The binder covered a largely helical surface of an HPt domain-containing protein from a Gammaproteobacteria bacterium, where nonpolar side chains lay between charged ones. All structures and outcomes described here came from computation rather than experiment.

Target sequence: MDSDKTGNRTMNKIFDAAIALEQAGGSEELARDLFSMLLDELAEHRQAIEAALKQVNSQSGLEPLWDPVHKLHGAIVYLGLPALRQALKAFEDQIKQDNRDQLSKSFRQLDSEINRLQESGRAILARSWY

Starting sequence of the 81-residue minibinder: MSEEEVKEEVRKLAQKLWELVKDNPYVDREAFKEALEELKEDPSKENFKKLAEVVKKNHSVIGLEAFKVYAKAYALKDGLP

Here is the predicted structure of the unmutated complex.
Amino acid sequence: MDSDKTGNRTMNKIFDAAIALEQAGGSEELARDLFSMLLDELAEHRQAIEAALKQVNSQSGLEPLWDPVHKLHGAIVYLGLPALRQALKAFEDQIKQDNRDQLSKSFRQLDSEINRLQESGRAILARSWY
Amino acid sequence: MSEEEVKEEVRKLAQKLWELVKDNPYVDREAFKEALEELKEDPSKENFKKLAEVVKKNHSVIGLEAFKVYAKAYALKDGLP
Repeated sequence: MDSDKTGNRTMNKIFDAAIALEQAGGSEELARDLFSMLLDELAEHRQAIEAALKQVNSQSGLEPLWDPVHKLHGAIVYLGLPALRQALKAFEDQIKQDNRDQLSKSFRQLDSEINRLQESGRAILARSWY
Repeated sequence: MSEEEVKEEVRKLAQKLWELVKDNPYVDREAFKEALEELKEDPSKENFKKLAEVVKKNHSVIGLEAFKVYAKAYALKDGLP
């Protein structure tokens, strides 16, 4: 069994069908329905986080970011989206650390993963997941 | 599993799901209550579909523990009348 980094590179995958199916109790129908719903909602999630970022300044707390970040996390937690989940976690970590210098960079990485998923999501839905 | 065994397990999972969502301020608790009560009263594919619609509308806020209970019930739905 060779574990020499192949597993680490799956953290950069857009979609991992094995995770999505496992989290849905083995139901491909349920997993696909939830994935499709996320694709329909991604723009709204991005817009909510962007709006919260505009409210944040050097003299205010980061509290406006918690609700939209929490909602995106809940929407993706069981969908097999390792790249987006990693980018969201990195963004959450900057919020938790009050690390304003890195907040814009981590948002750009999150936004990039949202774009990747938007661009490839219908193709993912159209193919076999086995 | 017999049809009656499926119905009983779905009733148990529906009650467990209610216990997990009833104190969740982010979900539509009234919609969950209505759908789960109907499913417990009459475990059927039709009433499961009503629950499925409520879960879909609340999927981002339902929580992983509740979702896992729902997924177990989903796996049984084809055995319902």

On the target, Leu30, Leu34, Met37, Ala75 and the loop residue Tyr78 formed a hydrophobic stretch, bordered by the acidic Glu29, Asp33 and Glu41. The binder met it with its third and fourth helices and the loop between them. Each trial introduced mutations into the current lead, initially the starting design, and was judged against it.

The first trial changed tyrosine 70 to alanine and tyrosine 74 to arginine, both in the binder's fourth helix. Both rings had rested on the target's Leu30, and Tyr74 had also touched Ser27 and hydrogen-bonded to Glu29. Relative to the current lead, the variant probably bound far worse. It could not be placed reliably on the target, perhaps because Leu30 lost two aromatic partners at once.

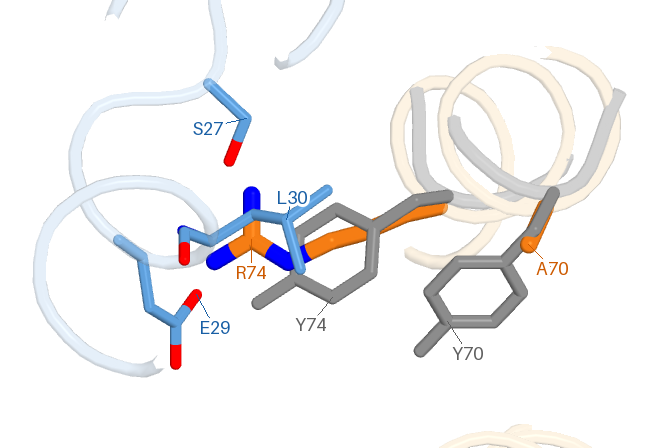
Tyrosine 70 to alanine and tyrosine 74 to arginine, laid onto the earlier pose by the target's Ser27, Glu29 and Leu30, with old side chains gray, new ones orange and target residues blue. Throughout, dashed lines are the polar contacts of just the one model drawn; some don't hold up in repeat predictions, and the text doesn't count them.

The second trial changed phenylalanine 67 to glutamate. This fourth-helix ring had lain against the target's Leu30, Leu34 and Tyr78. With glutamate, the binder was predicted to bind far less avidly. No dependable binding mode emerged, consistent with the cost of burying a carboxylate among nonpolar groups.

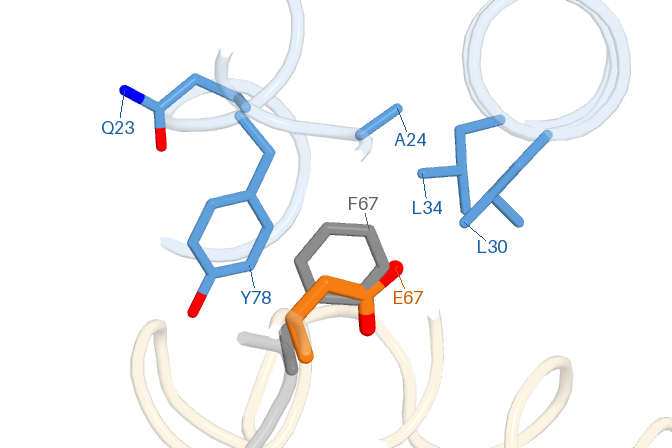
Phenylalanine 67 to glutamate, with the target's Leu30, Leu34 and Tyr78.

The third trial changed alanine 71 to leucine, one helical turn further on, where the methyl group had only grazed the target's Gln23, Ala24, Gly25 and Leu30. In this model, the mutation appeared to leave the binder worse at binding. Its placement became uncertain, and leucine may have been too long for the space.

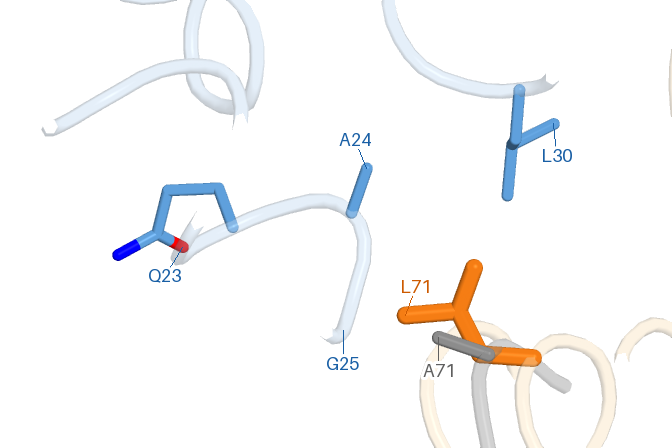
Alanine 71 to leucine, with the target's Gln23, Ala24, Gly25 and Leu30.

The fourth trial changed phenylalanine 67 to isoleucine and lysine 77 to arginine. The ring had covered the target's two leucines and Tyr78, while the lysine had formed a salt bridge with Glu29. The predicted result was a worse binder, with no well-defined pose. Since arginine kept the charge, the lost ring was the likelier cause, though the mutations were not separated.

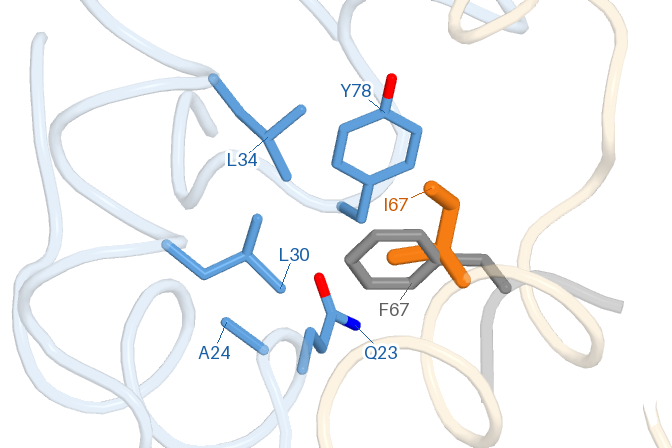
Phenylalanine 67 to isoleucine, with the target's Leu30, Leu34 and Tyr78.

The fifth trial changed histidine 59 to arginine and serine 60 to asparagine in the binder's loop. Both had touched the target's Ala75; the histidine had also contacted Met37, hydrogen-bonded to Glu41 and made a backbone hydrogen bond with Tyr78. By the calculation, the pair made it bind about as before. Arg59 gave up Ala75 but kept the Met37 and Tyr78 contacts and formed a salt bridge with Glu41, while Asn60 stayed on Ala75. One polar arrangement seemed to have replaced another of similar worth.

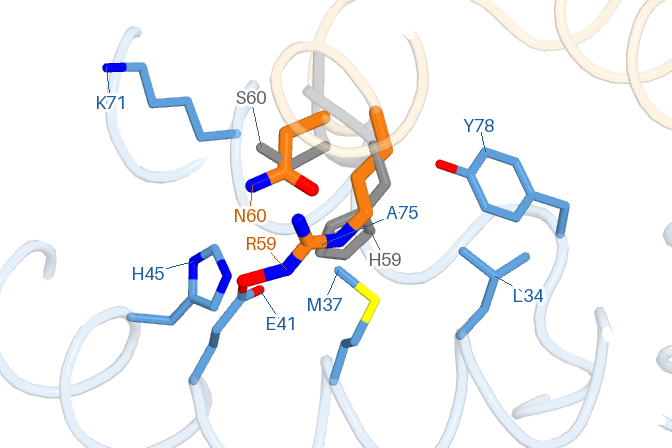
Histidine 59 to arginine and serine 60 to asparagine, with the target's Met37, Glu41, Ala75 and Tyr78.

The sixth trial changed histidine 59 to asparagine alone, replacing the ring that had reached the target's Met37, Glu41 and Ala75. For this binder, the mutation was predicted to be roughly neutral. Asn59 retained Met37 and the backbone bond with Tyr78 but lost the other two partners, suggesting that the hydrogen bond to Glu41 had contributed little.

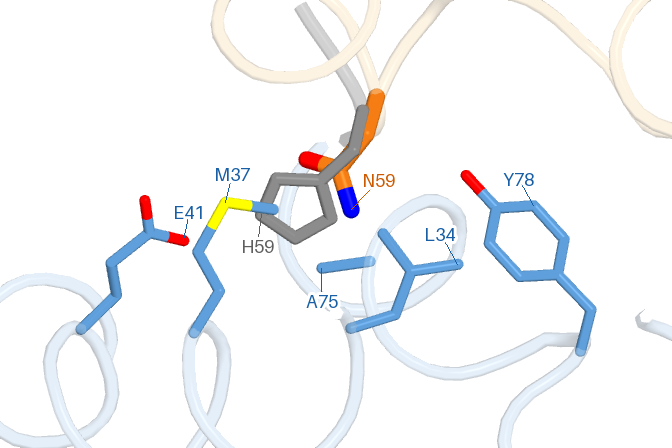
Histidine 59 to asparagine, with the target's Met37, Glu41, Ala75 and Tyr78.

The seventh trial changed histidine 59 to isoleucine and tyrosine 74 to phenylalanine. Each old side chain had combined packing with a hydrogen bond, to the target's Glu41 and Glu29 respectively. Relative to the current lead, the variant probably bound far better, and both mutations were carried forward. Ile59 nestled against Leu34, Met37 and Tyr78, and Phe74 still covered Ser27, Glu29 and Leu30. The binder's Gly63 and Leu64 gained backbone hydrogen bonds with Tyr78, although its Asp78 now lay near the like-charged Glu29. Nonpolar packing and a better-seated loop plausibly outweighed the lost bonds, but neither mutation could be credited alone.

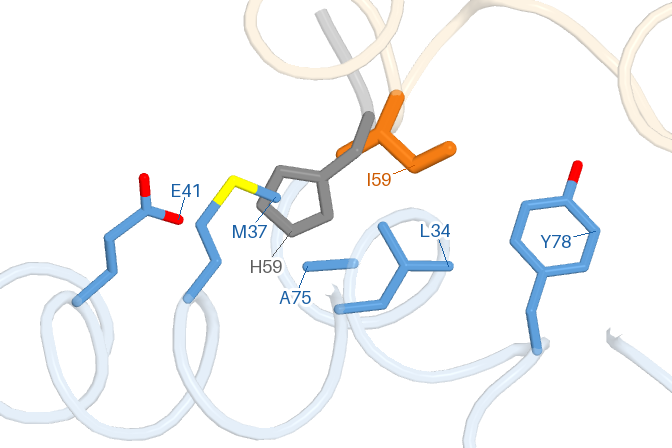
Histidine 59 to isoleucine, with the target's Leu34, Met37, Glu41 and Tyr78.

The eighth trial changed isoleucine 59 to leucine and lysine 77 to histidine. The isoleucine had touched the target's Leu34, Met37 and Tyr78, and the lysine had paired with Glu29. With these mutations, the binder was expected to bind far less avidly. Leu59 reached only Tyr78, and His77 made no lasting contact. Altered branching and the missing salt bridge could each have contributed.

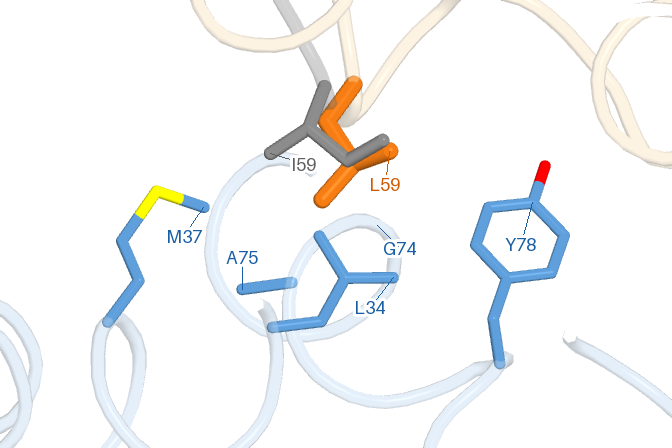
Isoleucine 59 to leucine, with the target's Leu34, Met37 and Tyr78.

The ninth trial changed lysine 56 to arginine in the binder's third helix. In the current lead, the lysine had lain along the target's Met37 and formed a salt bridge with Asp33. In this model, arginine appeared to leave the binder worse at binding. It kept Met37 but paired with Glu41 instead, suggesting that the location of the salt bridge mattered as well as the charge.

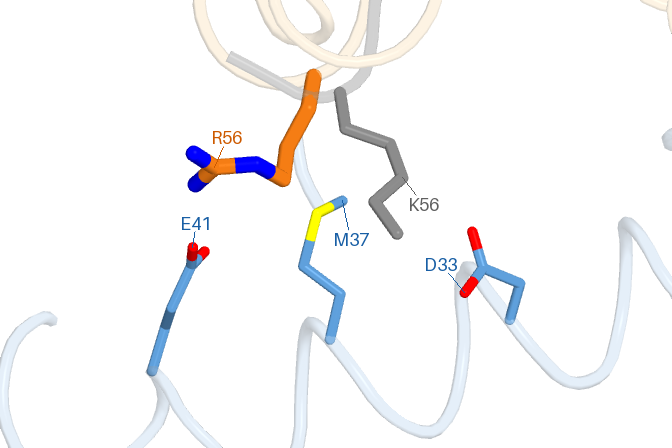
Lysine 56 to arginine, with the target's Asp33, Met37 and Glu41.

The tenth trial changed valine 61 to asparagine in the loop and lysine 72 to glutamate in the fourth helix. Neither residue had touched the target consistently. The prediction was a better binder, and both mutations were kept. Asn61 hydrogen-bonded to the target's His70, the binder's Ser60 gained a hydrogen bond to the backbone of Ala75, and Glu72 remained out of contact. Firmer anchoring of the loop was a likely explanation, though an indirect effect of the glutamate could not be excluded.

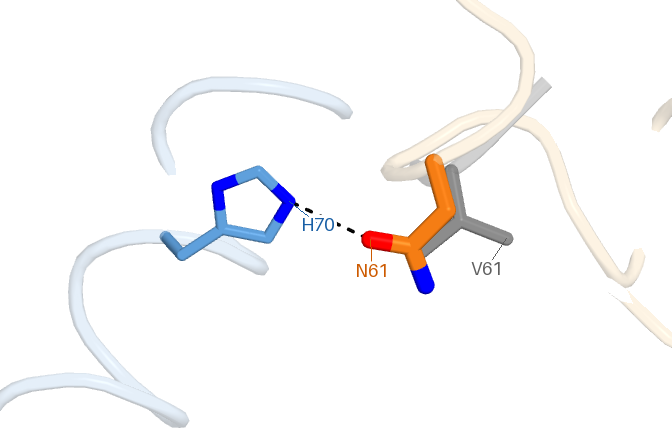
Valine 61 to asparagine, with the target's His70.

The eleventh trial changed lysine 56 to alanine and phenylalanine 74 to leucine. The lysine had engaged the target's Asp33 and Met37, and the ring Glu29 and Leu30. Together, the mutations were computed to make it bind far worse. No convincing complex formed, possibly because a salt bridge and a broad packing surface were removed together.

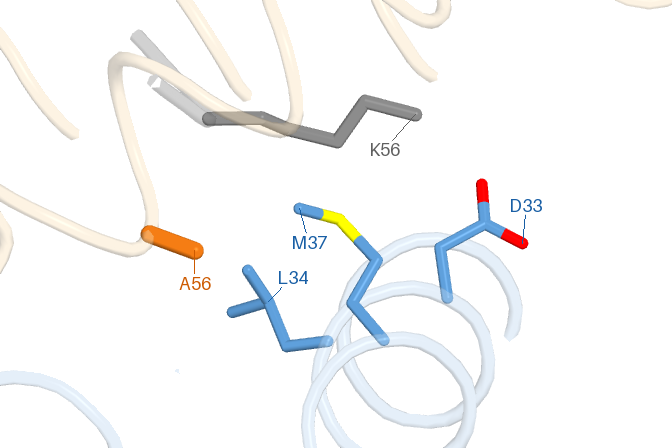
Lysine 56 to alanine, with the target's Asp33, Leu34 and Met37.

The twelfth trial changed phenylalanine 67 to threonine and aspartate 78 to glycine in the binder. The ring had rested on the target's Leu34 and Tyr78, and the aspartate had sat near Glu29. For this binder, the pair was predicted to hinder binding severely, leaving the pose unresolved. Any relief of charge repulsion was presumably outweighed by loss of the ring, or by glycine loosening the helix.

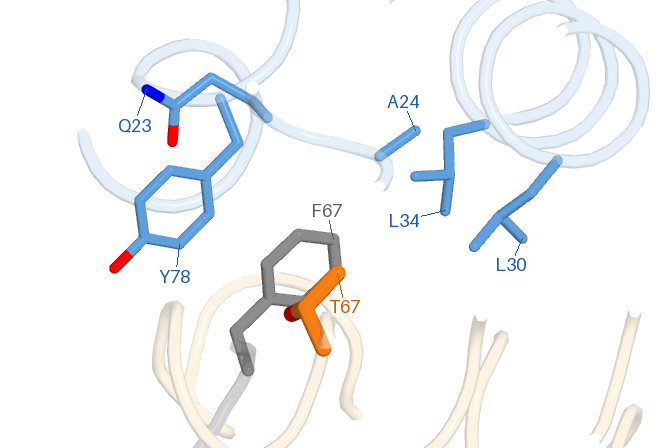
Phenylalanine 67 to threonine, with the target's Leu30, Leu34 and Tyr78.

The thirteenth trial changed the binder's serine 60 to alanine and tyrosine 70 to lysine. The serine had fitted against the target's Lys71 and Gly74, hydrogen-bonding to the backbone of Lys71 and Ala75 and, through its own backbone, to His70. The tyrosine had by then only brushed Leu30. Relative to the current lead, the variant probably bound far worse, and its position was uncertain. Losing the serine hydroxyl may have unseated the loop, but the new lysine could equally have been responsible.

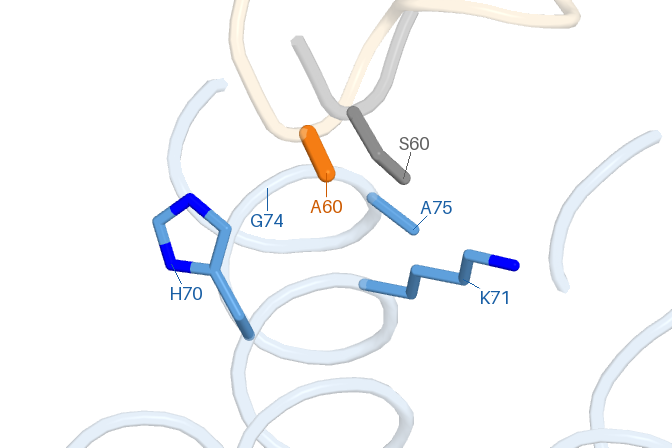
Serine 60 to alanine, with the target's His70, Lys71, Gly74 and Ala75.

The fourteenth trial changed lysine 56 to alanine and phenylalanine 67 to aspartate. These residues had contacted the target's Asp33 and Met37, and its Leu34 and Tyr78, respectively. With both replaced, the binder was modelled as binding far less avidly, without a settled orientation. As with glutamate, an acid probably suited the nonpolar patch poorly, and the lost lysine may have compounded this.

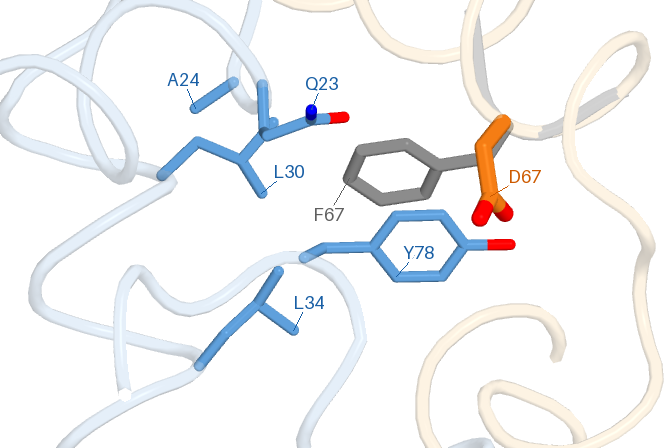
Phenylalanine 67 to aspartate, laid onto the earlier pose by the target's Leu30, Leu34 and Tyr78.

The fifteenth trial changed the binder's aspartate 78 to glutamate, lengthening the acid that had lain near the target's Glu29. In this model, the mutation appeared to leave the binder worse at binding. The like charges remained neighbours. The longer chain may have increased their repulsion, but the contacts did not explain the difference.

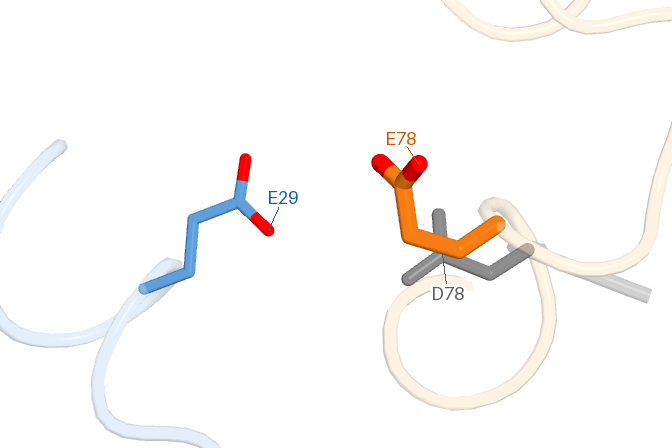
The binder's aspartate 78 to glutamate, with the target's Glu29.

The sixteenth trial changed isoleucine 59 to valine and tyrosine 70 to threonine. The isoleucine had leaned on the target's Met37 and Tyr78, while the tyrosine had skimmed Leu30. The computed outcome was a far worse binder. Val59 touched Leu34 and Tyr78 but not Met37, and Thr70 made no persistent contact. The binder's Phe67 and Ala71 gained contacts with Leu30 and Ala24 respectively, but Ser60 stopped packing against the target's Lys71 and Asn61 lost its bond to His70. The smaller side chains seemed to have shifted the binder at the loop's expense.

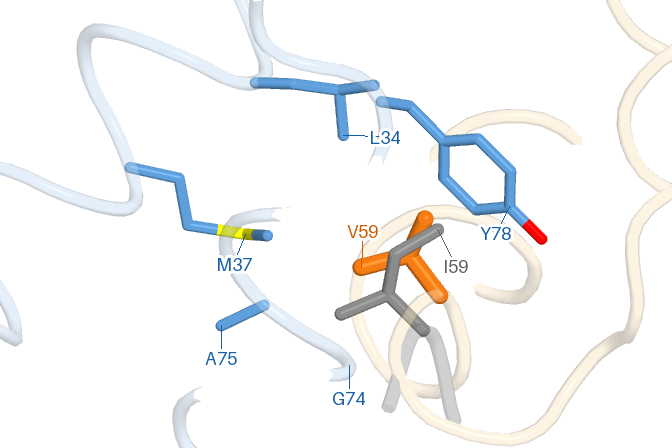
Isoleucine 59 to valine, with the target's Leu34, Met37 and Tyr78.

The seventeenth trial changed alanine 71 to valine, where the binder had made only glancing contact with the target's Ala24, Gly25 and Leu30. The mutation was predicted to make it bind better, and it joined the current lead. Val71 packed against Ala24 and Leu30. Two added methyl groups apparently filled a shallow gap that had not suited the longer leucine in the starting design.

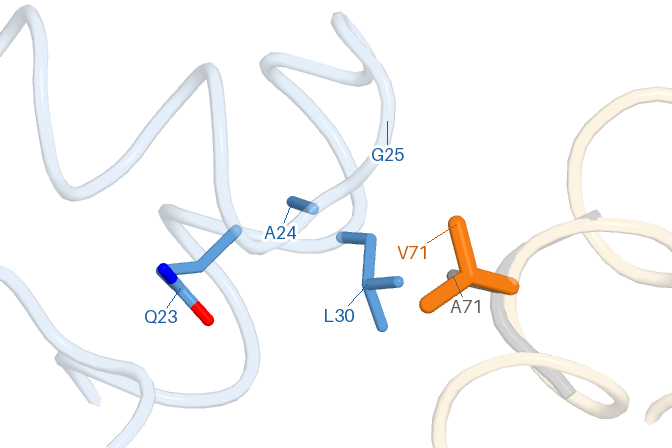
Alanine 71 to valine, with the target's Ala24, Gly25 and Leu30.

The eighteenth trial changed phenylalanine 67 to serine and phenylalanine 74 to tyrosine. The first ring had met the target's Leu34 and Tyr78, the second Ser27, Glu29 and Leu30. For this binder, the pair was expected to hinder binding greatly, and no trustworthy pose was found. Because the starting design had accommodated Tyr74, the small, polar Ser67 was the stronger suspect.

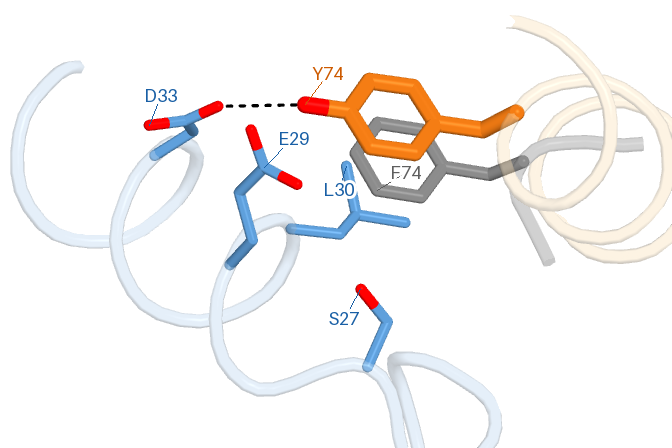
Phenylalanine 74 to tyrosine, with the target's Ser27, Glu29 and Leu30.

The nineteenth trial changed phenylalanine 74 to glutamine alone, replacing the ring that had spanned the target's Ser27, Glu29 and Leu30. Relative to the current lead, the variant probably bound far worse. Gln74 touched only Leu30, suggesting that a flexible amide could not replace the broad aromatic face.

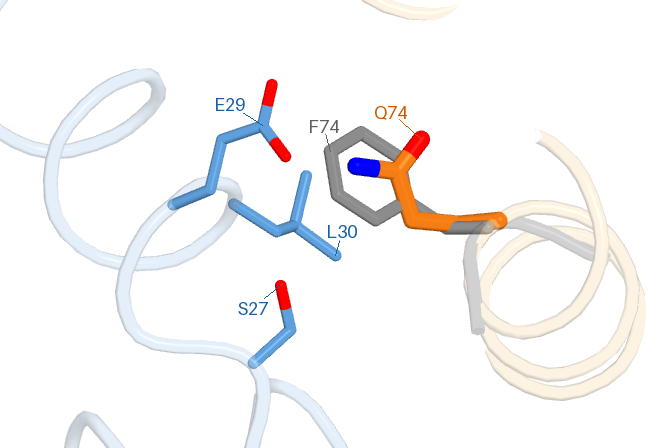
Phenylalanine 74 to glutamine, with the target's Ser27, Glu29 and Leu30.

The best design overall came from the seventeenth trial and carried Ile59, Asn61, Val71, Glu72 and Phe74. Its interface was modelled with confidence, and it was predicted to bind far better than the starting design.

Final sequence: MSEEEVKEEVRKLAQKLWELVKDNPYVDREAFKEALEELKEDPSKENFKKLAEVVKKNISNIGLEAFKVYVEAFALKDGLP

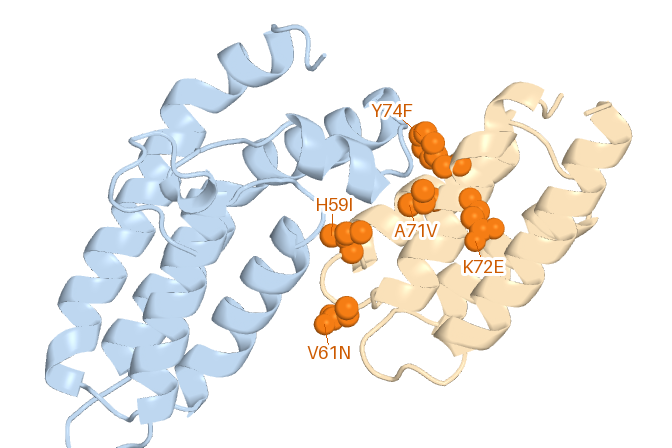
The final complex, with the target pale blue, the binder pale orange and side chains that differ from the start as orange spheres.

The predictions favored a binder that covered the target's hydrophobic stretch with closely fitted side chains: Phe67 on Leu34 and Tyr78, Phe74 across Ser27, Glu29 and Leu30, Ile59 on Met37 and Tyr78, and the compact Val71 on Ala24 and Leu30. They also favored a loop secured by hydrogen bonds, from the binder's Ser60 to the backbone of the target's Lys71 and Ala75, from Asn61 to His70, and through backbone bonds linking Gly63 and Leu64 with Tyr78. At the acidic border, the preferred design paired the binder's Lys56 with Asp33 and its Lys77 with Glu29, whereas reaching Glu41 brought no evident benefit.

The predictions argued against an acid at binder position 67, leucine at 71, glutamine at 74, arginine at 56 and a longer acid at 78. Every other replacement of Phe67 also fared poorly, as did variants that replaced Ile59 or Tyr70, although these always carried a second mutation. Overall, the calculations favored nonpolar groups of matching size and shape at the centre, with polar groups placed to meet specific partners around them.